The target is a bacterial methylated-DNA--protein-cysteine methyltransferase.

Target sequence: MDPLAEQLARELSEWFAGARRDFDLPLALRGTPFQRSVWEALRAIPYGAVQSYGELAKSLGKPDAVRAVGAANGRNPVSIVVPCHRVIGANGSLTGYAGGLERKRFLLALEQGQAPEAQGELFG

Starting binder sequence: SEEEQEQKIFLVQLLVDGMVKLYMFLRKNKDKISAEDVVKAFEKMFEEVMKEFRKEVPELSEEIIDFIELLRRLLLKVALEAFKNLKKQ

Predicted starting complex, target first:
């Protein structure tokens, strides 16, 4: 019986049931020092909270690097566990991560106590 | 070994992503699908994860094979339980 497999199954079950907000899984994050700094800063954003890309860049001491922060956010290797969905545009825009917009909307709505899967929500 | 542990962590990372995508599918379609459909969707997700895993780990040790099969059994149960709970709402 492998404890990592049991941990994953338990934590996913809890997350799906609404009993778990964040994961305690071990991580192996491979990237440039800049990418890793962005991913670590994401982990500080609490469940249900959001930051703008500009706020994240500022927190890293690199306020002029907003586009690079967005690119690093989009290259996050472990979605959900490293909460890249919690970073949005200053105007509330979800841009900056192609291919993950539906998931980003779902996760933000879920964390704010909303029903994100409404059928008409995805057509517009 | 240390390499095998890192491979397990990498697979776990891929499976978190896959299982959340599966859960989104289950929530969206709960009134339109059966438990059999959940099994099929799970197997498709797991196969896609394995294709990605094999790009980085082309040769699988027996320990990793055992780990994969354990995860398949455990996570299928998680998916089916999640679907059952969604239907109760």
């Amino acid at each position: 019986m492998d404890p990592l497999a049991e941990q994953l199954a338990r934590e996913l079950s809890e997350w799906f049931a609404g009993a778990r907000r964040d994961f305690d899984l071990p991580l192996a994050l491979r990237g440039t020092p800049f990418q890793r700094s962005v991913w670590e800063a994401l982990r500080a954003i609490p469940y249900g909270a959001v930051q703008s890309y500009g706020e994240l860049a500022k927190s890293l001491g690199k306020p002029d690097a907003v586009r690079a922060v967005g690119a690093a956010n989009g290259r996050n290797p472990v979605s959900i566990v490293v909460p890249c969905h919690r970073v949005i545009g200053a105007n509330g825009s979800l841009t900056g991560y192609a291919g993950g917009l539906e998931r980003k909307r779902f996760l933000l709505a879920l964390e704010q106590g909303q029903a994100p899967e409404a059928q008409g929500e995805l057509f517009g | 070994s240390e390499e095998e542990q890192e491979q397990k962590i990498f697979l776990v990372q891929l499976l978190v992503d896959g299982m959340v995508k599966l859960y989104m599918f289950l929530r969206k379609n709960k009134d339109k699908i059966s438990a059999e459909d959940v099994v099929k969707a799970f197997e498709k997700m797991f196969e896609e994860v394995m294709k990605e895993f094999r790009k980085e780990v082309p040769e699988l040790s027996e320990e990793i094979i055992d780990f994969i099969e354990l995860l398949r059994r455990l996570l299928l149960k998680v998916a089916l339980e999640a679907f059952k709970n969604l239907k109760k709402q």

All structures and changes in binding described here are computed, not measured.

## Trial 1

With E6L, V20I, M24R and L75S, predicted binding gets worse. In binder helix 1, L6 gives up a salt bridge to target R30, and R24 keeps target F106 but loses E102 and R103. In helix 3, the small, polar S75 barely reaches target L8 and leaves A9. These losses probably outweigh the contact I20 adds with target F16.

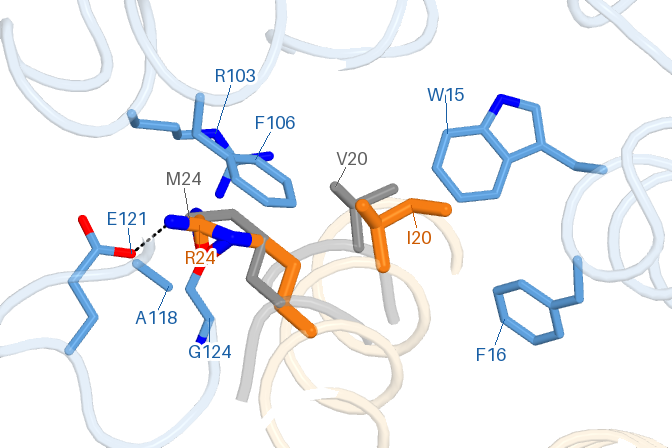
V20I and M24R near target W15, F16, R103 and F106, with old side chains gray, new ones orange and target residues blue. In every panel, a dashed line is a polar contact in that particular model; the discussion ignores those that don't recur across predictions.

## Trial 2

The binder bearing K21L, L75A, E81Y and A82M is predicted to hold the target less well than the incumbent, still the starting design. Alanine at 75 is too short to cover target L8 and A9, a plausible cause. Positions 21 and 81 had little contact to lose, and M82 meets target F16 as alanine did.

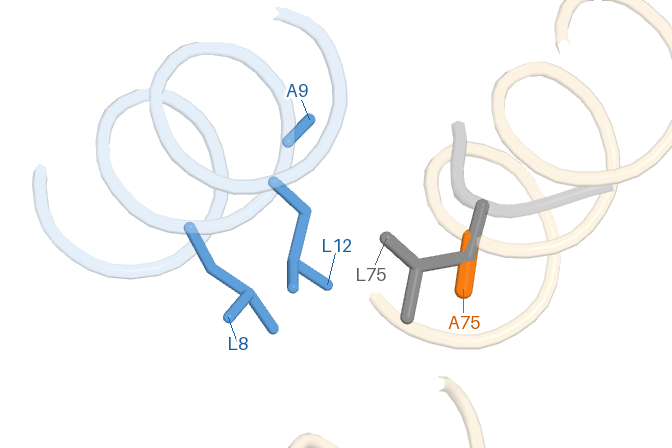
L75A beside target L8, A9 and L12.

## Trial 3

Owing to L15M, Y23F, L71I and L75F, the modelled complex weakens. M15 loses target L8. F23 keeps its aromatic neighbors but lacks the hydroxyl that bonded to the backbone of target F16. I71 still meets target A5, and F75 extends to target L12, although binder V78 loses that same residue.

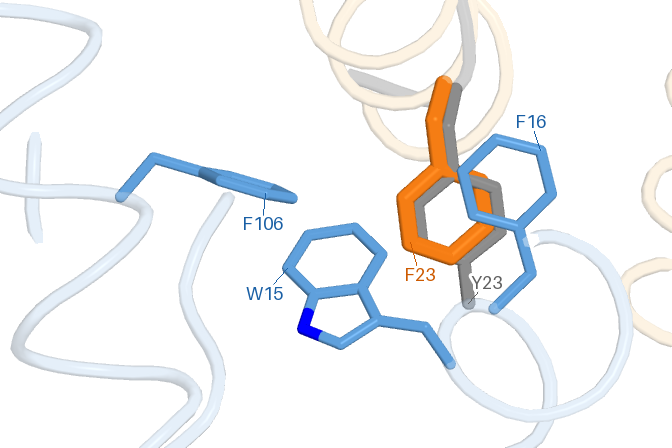
Y23F among target W15, F16 and F106.

## Trial 4

For D17P and V20F, the prediction is about unchanged binding, and the incumbent stays. Proline removes the salt bridge to target R103 and only grazes P77 and S79. The ring of F20 keeps valine's partners, target W15 and I80, and reaches on to R103, F106 and L107. Better packing may offset the lost charge pair.

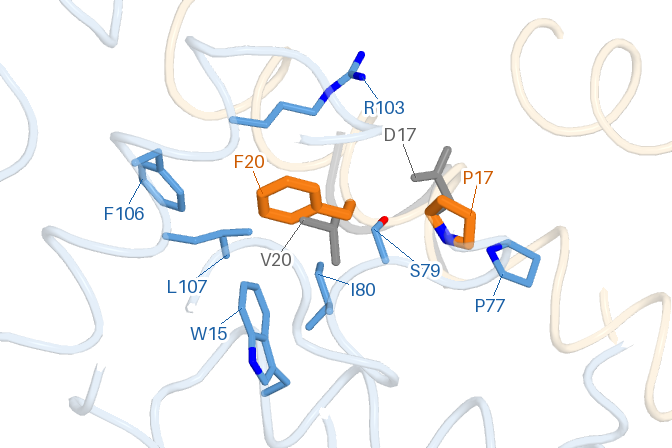
V20F and D17P with target W15, S79, I80, R103, F106 and L107.

## Trial 5

When it comes to I9T, Q13Y, D17G and L75R, computed binding declines. The smaller, more polar T9 loses P26 and L27 in a target loop, and G17 drops the salt bridge to target R103. Y13 and R75 add hydrogen bonds to the target backbone, but R75 also brings a charge against nonpolar target L8 and A9, which may be costly.

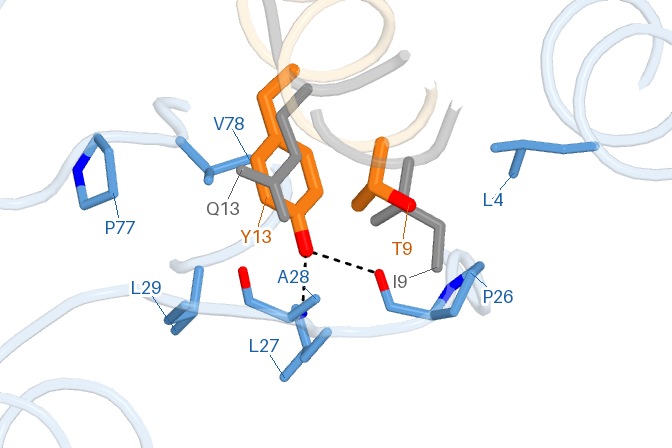
Q13Y and I9T along target P26, L27, A28, L29 and V78.

## Trial 6

The binder carrying K8R and L71M is expected to bind about as well as the incumbent, and is not kept. Arginine preserves lysine's salt bridge to target D2, while methionine keeps target A5 and adds L8. Both substitutions conserve the original chemistry, which may explain the tie.

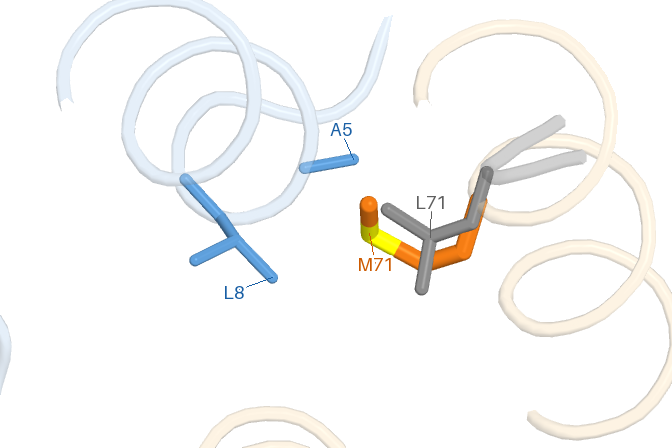
L71M next to target A5 and L8.

## Trial 7

Y23H, R27N, F67M and L75F together weaken the predicted complex. The smaller H23 loses target W15 and the backbone bond to F16, and neutral N27 loses the salt bridge to target E117. M67 gives up target L4 and A5. F75 again reaches target L12, but contacts thin at both ends of the interface, so no single cause stands out.

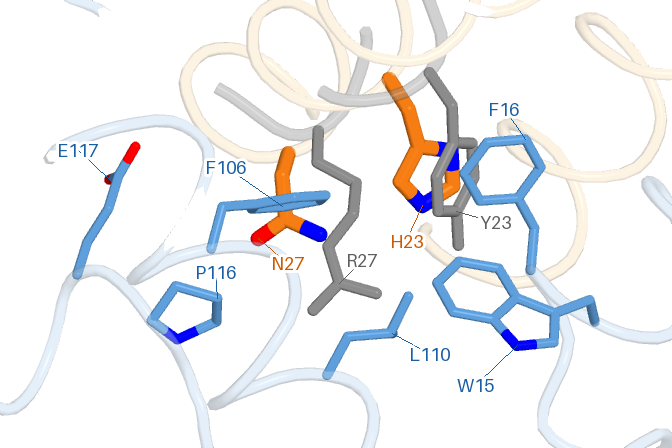
R27N and Y23H near target W15, F16, F106 and E117.

## Trial 8

The forecast for L15I, K21E, M24K and E81M is essentially unaltered binding, so none is carried forward. E21 and K24 form salt bridges with target R103 and E102, respectively. I15 loosens on target L8, and M81 has no steady contact. The new charge pairs bring no net gain, perhaps because water competes for them.

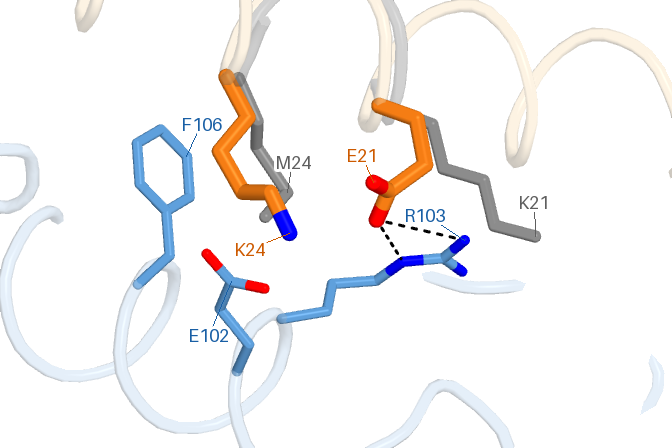
M24K and K21E facing target E102, R103 and F106.

## Trial 9

With L74I and A82L, predicted binding stays where it was, as does the incumbent. Both helix 3 positions remain nonpolar and keep their partners: target A5 and A9 for I74, and F16 for L82. Binder Y23 loses its backbone hydrogen bond here, which suggests that this bond is dispensable.

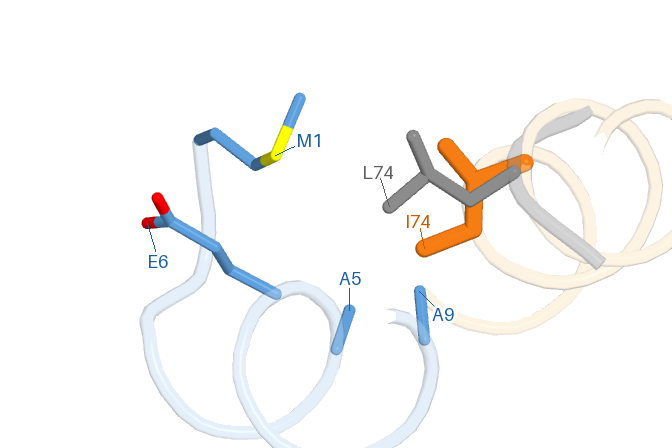
L74I beside target A5 and A9.

## Trial 10

The binder bearing M19K, K28E, L71V and A82V is predicted to bind less well than the incumbent. K19 keeps methionine's neighbors, target L12 and F16, but sets a charge against them, a likely penalty. The valines retain their contacts and position 28 had almost none. Binder R27 also loses its salt bridge to target E117.

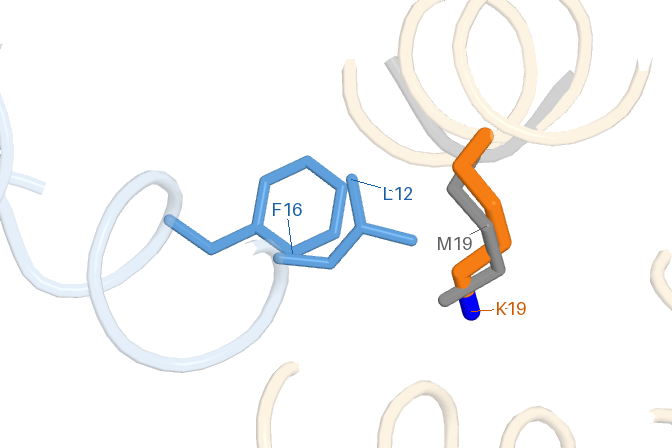
M19K against target L12 and F16.

## Trial 11

Owing to E4L, D17P, V20F and L70D, the modelled complex strengthens, and this design becomes the incumbent. P17 and F20 repeat the exchange of a salt bridge for aromatic packing. D70 gives up leucine's contact with target A5, but meets M1 and hydrogen-bonds to the backbone of D2.

Since D17P and V20F alone gave a tie in trial 4, the gain appears to need at least one of the other substitutions. L70D is the likelier contributor, because position 4 makes no steady target contact before or after.

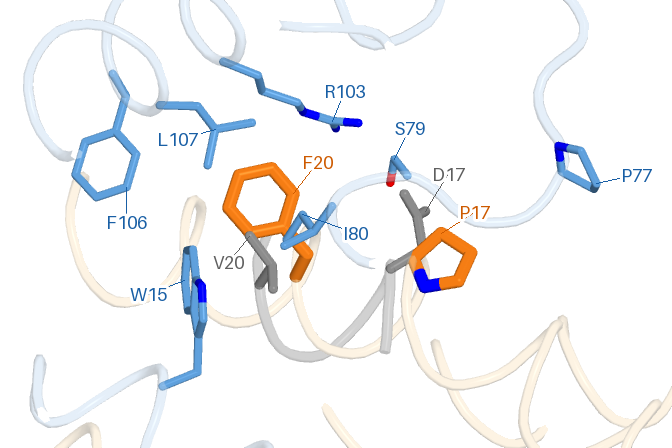
V20F and D17P with target W15, P77, I80, R103, F106 and L107.

## Trial 12

For I9F, M19I, Y23W and R27V, the computed result is impaired binding. F9 trades target L27 for L4, and I19 keeps target L12 and F16. W23 adds target W15 and F106, while V27 adds E117. Binder Q13 and L15 lose some packing elsewhere, but the contacts do not clearly explain the decline.

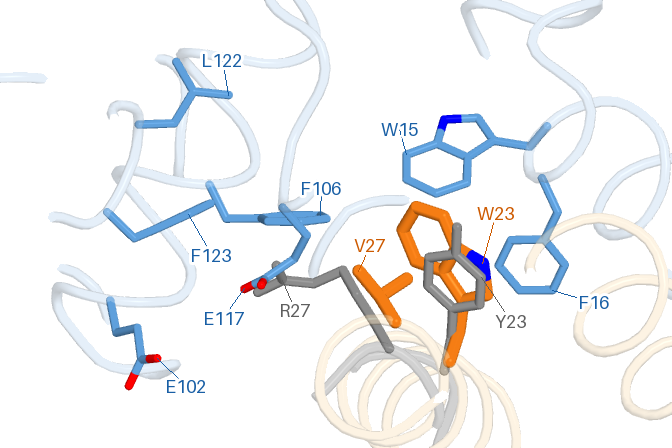
Y23W and R27V near target W15, F16, F106 and E117.

## Trial 13

When it comes to E56S and V78G, predicted binding holds steady, and neither is adopted. S56, in helix 2, loses the salt bridge to target R30. G78 abandons valine's packing on target A9, L12, S13 and F16. These contacts may contribute less than their extent suggests.

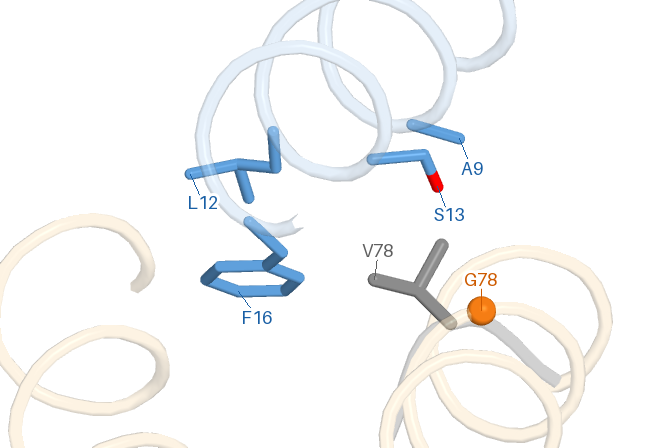
V78G opposite target A9, L12, S13 and F16.

## Trial 14

The binder carrying P17F, K21R, M24L and L74F is expected to bind more weakly than the incumbent. F17 gains packing around target S79, I80 and R103, and R21 reaches target F123. However, L24 loses target R103 and F74 loses A9. The larger side chains may fit poorly despite their new contacts, though the cause is unresolved.

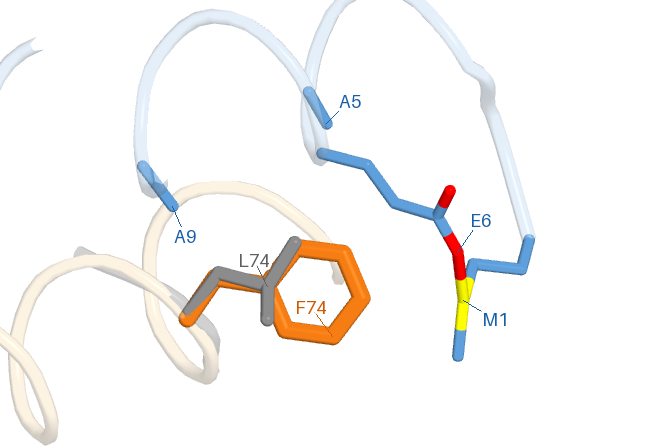
L74F beside target M1, A5, E6 and A9.

## Trial 15

D70E and L75Y weaken the predicted complex. E70 preserves the backbone bond to target D2. Y75 reaches target L12 and bonds to the backbone of A5 and A9, while binder L15 and F67 lose target L8 and L4, respectively. A ring at 75 may crowd neighboring packing.

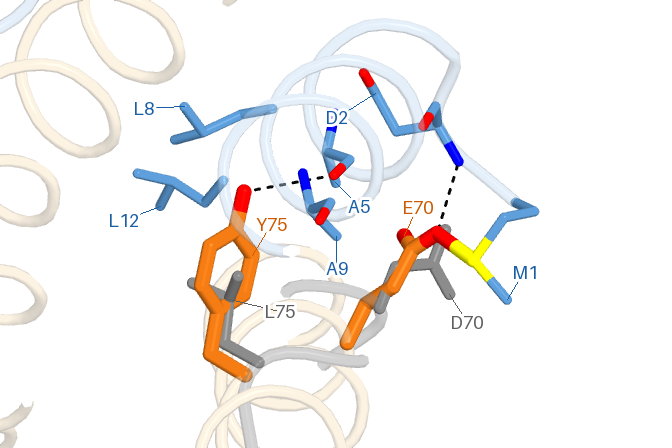
L75Y and D70E along target M1, D2, A5, L8, A9 and L12.

## Trial 16

The prediction for M24F and F67D is improved binding, and both pass into the new incumbent. F24 keeps target R103 and F106 and adds I80 and F123, extending the aromatic packing beside binder F20. D67 loses target L4 and A5 and sits near the like-charged D2. That looks unfavorable, so F24 is the likelier source of the gain.

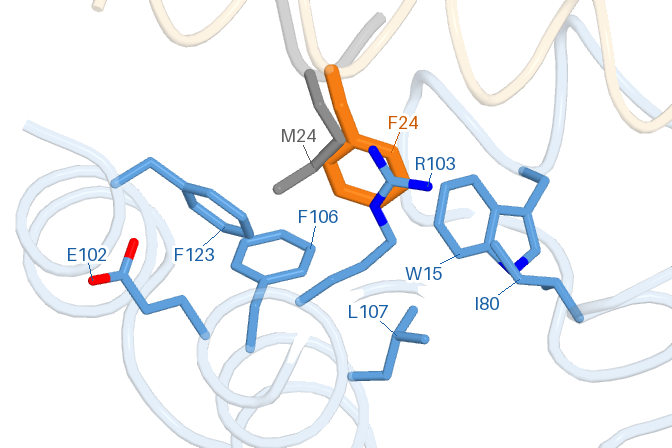
M24F among target I80, R103, F106 and F123.

## Trial 17

With Q13L and F24R, predicted binding gets far worse. Leucine cannot make glutamine's hydrogen bond to the backbone of target A28. R24 loses target I80 and F123 and puts a positive charge near R103. The binder shifts on the target, and its F20 loses target L12 and F16. Either substitution could drive this large drop.

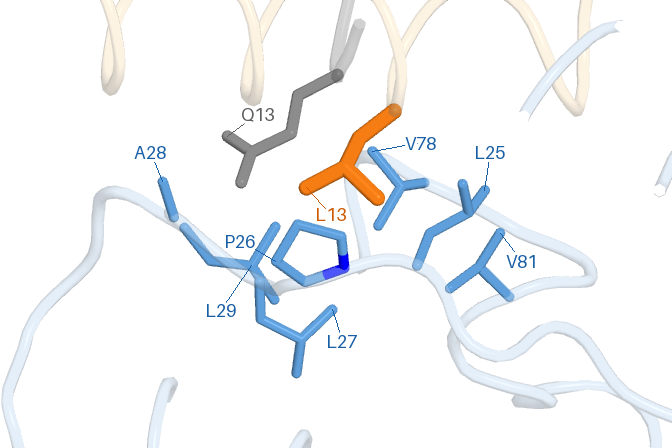
Q13L near target L27, A28, V78 and V81.

## Trial 18

The binder bearing F10L and D67F is predicted to bind about as well as the incumbent, which stays. L10 largely withdraws from target R30, while F67 recovers target L4 and A5. Unless these effects cancel, position 67 matters little, supporting F24 as the source of the gain in trial 16.

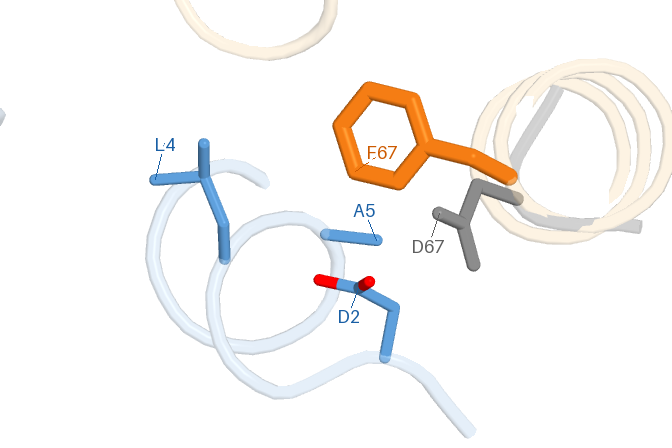
D67F beside target D2, L4 and A5.

## Trial 19

Owing to K8D, Q13E, F24L and R27E, the modelled complex weakens. D8 forfeits the salt bridge to target D2. L24 retains only target R103, and E27 leaves F106. E13 keeps the backbone bond to target A28 and adds one to L29, so the losses at the other positions are the more plausible cause.

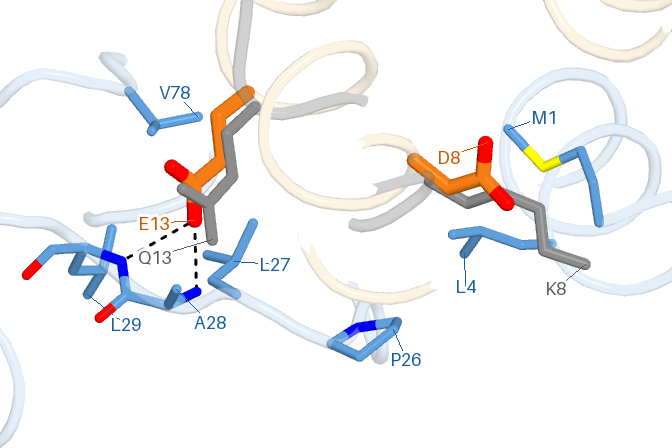
Q13E and K8D with target M1, L27, A28, L29 and V78.

## The final design

The best design overall comes from trial 16. It carries E4L, D17P, V20F, M24F, F67D and L70D, and is predicted to bind better than the start, with a confidently modelled interface.

Final binder sequence: SEELQEQKIFLVQLLVPGMFKLYFFLRKNKDKISAEDVVKAFEKMFEEVMKEFRKEVPELSEEIIDDIEDLRRLLLKVALEAFKNLKKQ

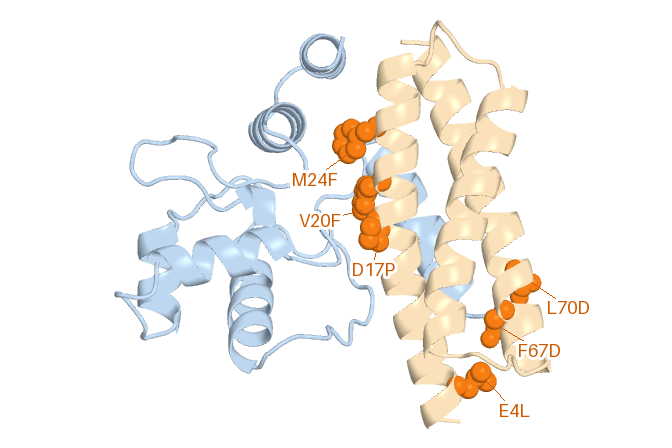
The final complex, with the target pale blue, the binder pale orange and side chains that differ from the start as orange spheres.

## What the target wants

The predictions favor aromatic packing from binder helix 1 on the patch around target W15, F16, I80, F106 and F123. Phenylalanine at 24 has the best support, alongside F20 and Y23. Lysine is tolerated in place of methionine at 24, but arginine and leucine appear only in designs predicted to be weaker.

Along the target's first helix, the predictions favor a nonpolar residue at binder 19 and leucine at 75. Every replacement at 75, whether smaller, larger or charged, accompanies a decline, though always with other substitutions. Binder 71, 74 and 82 accept some nonpolar exchanges, and 67 and 78 appear forgiving.

The polar contacts worth keeping are binder Q13 to the backbone of target A28, D70 to the backbone of target D2, and a positive residue at binder 8 facing that aspartate. Extra salt bridges or bulk do not reliably help. The predictions argue most against placing charge on nonpolar surfaces, and against giving up the ring at 24 together with the hydrogen bond at 13.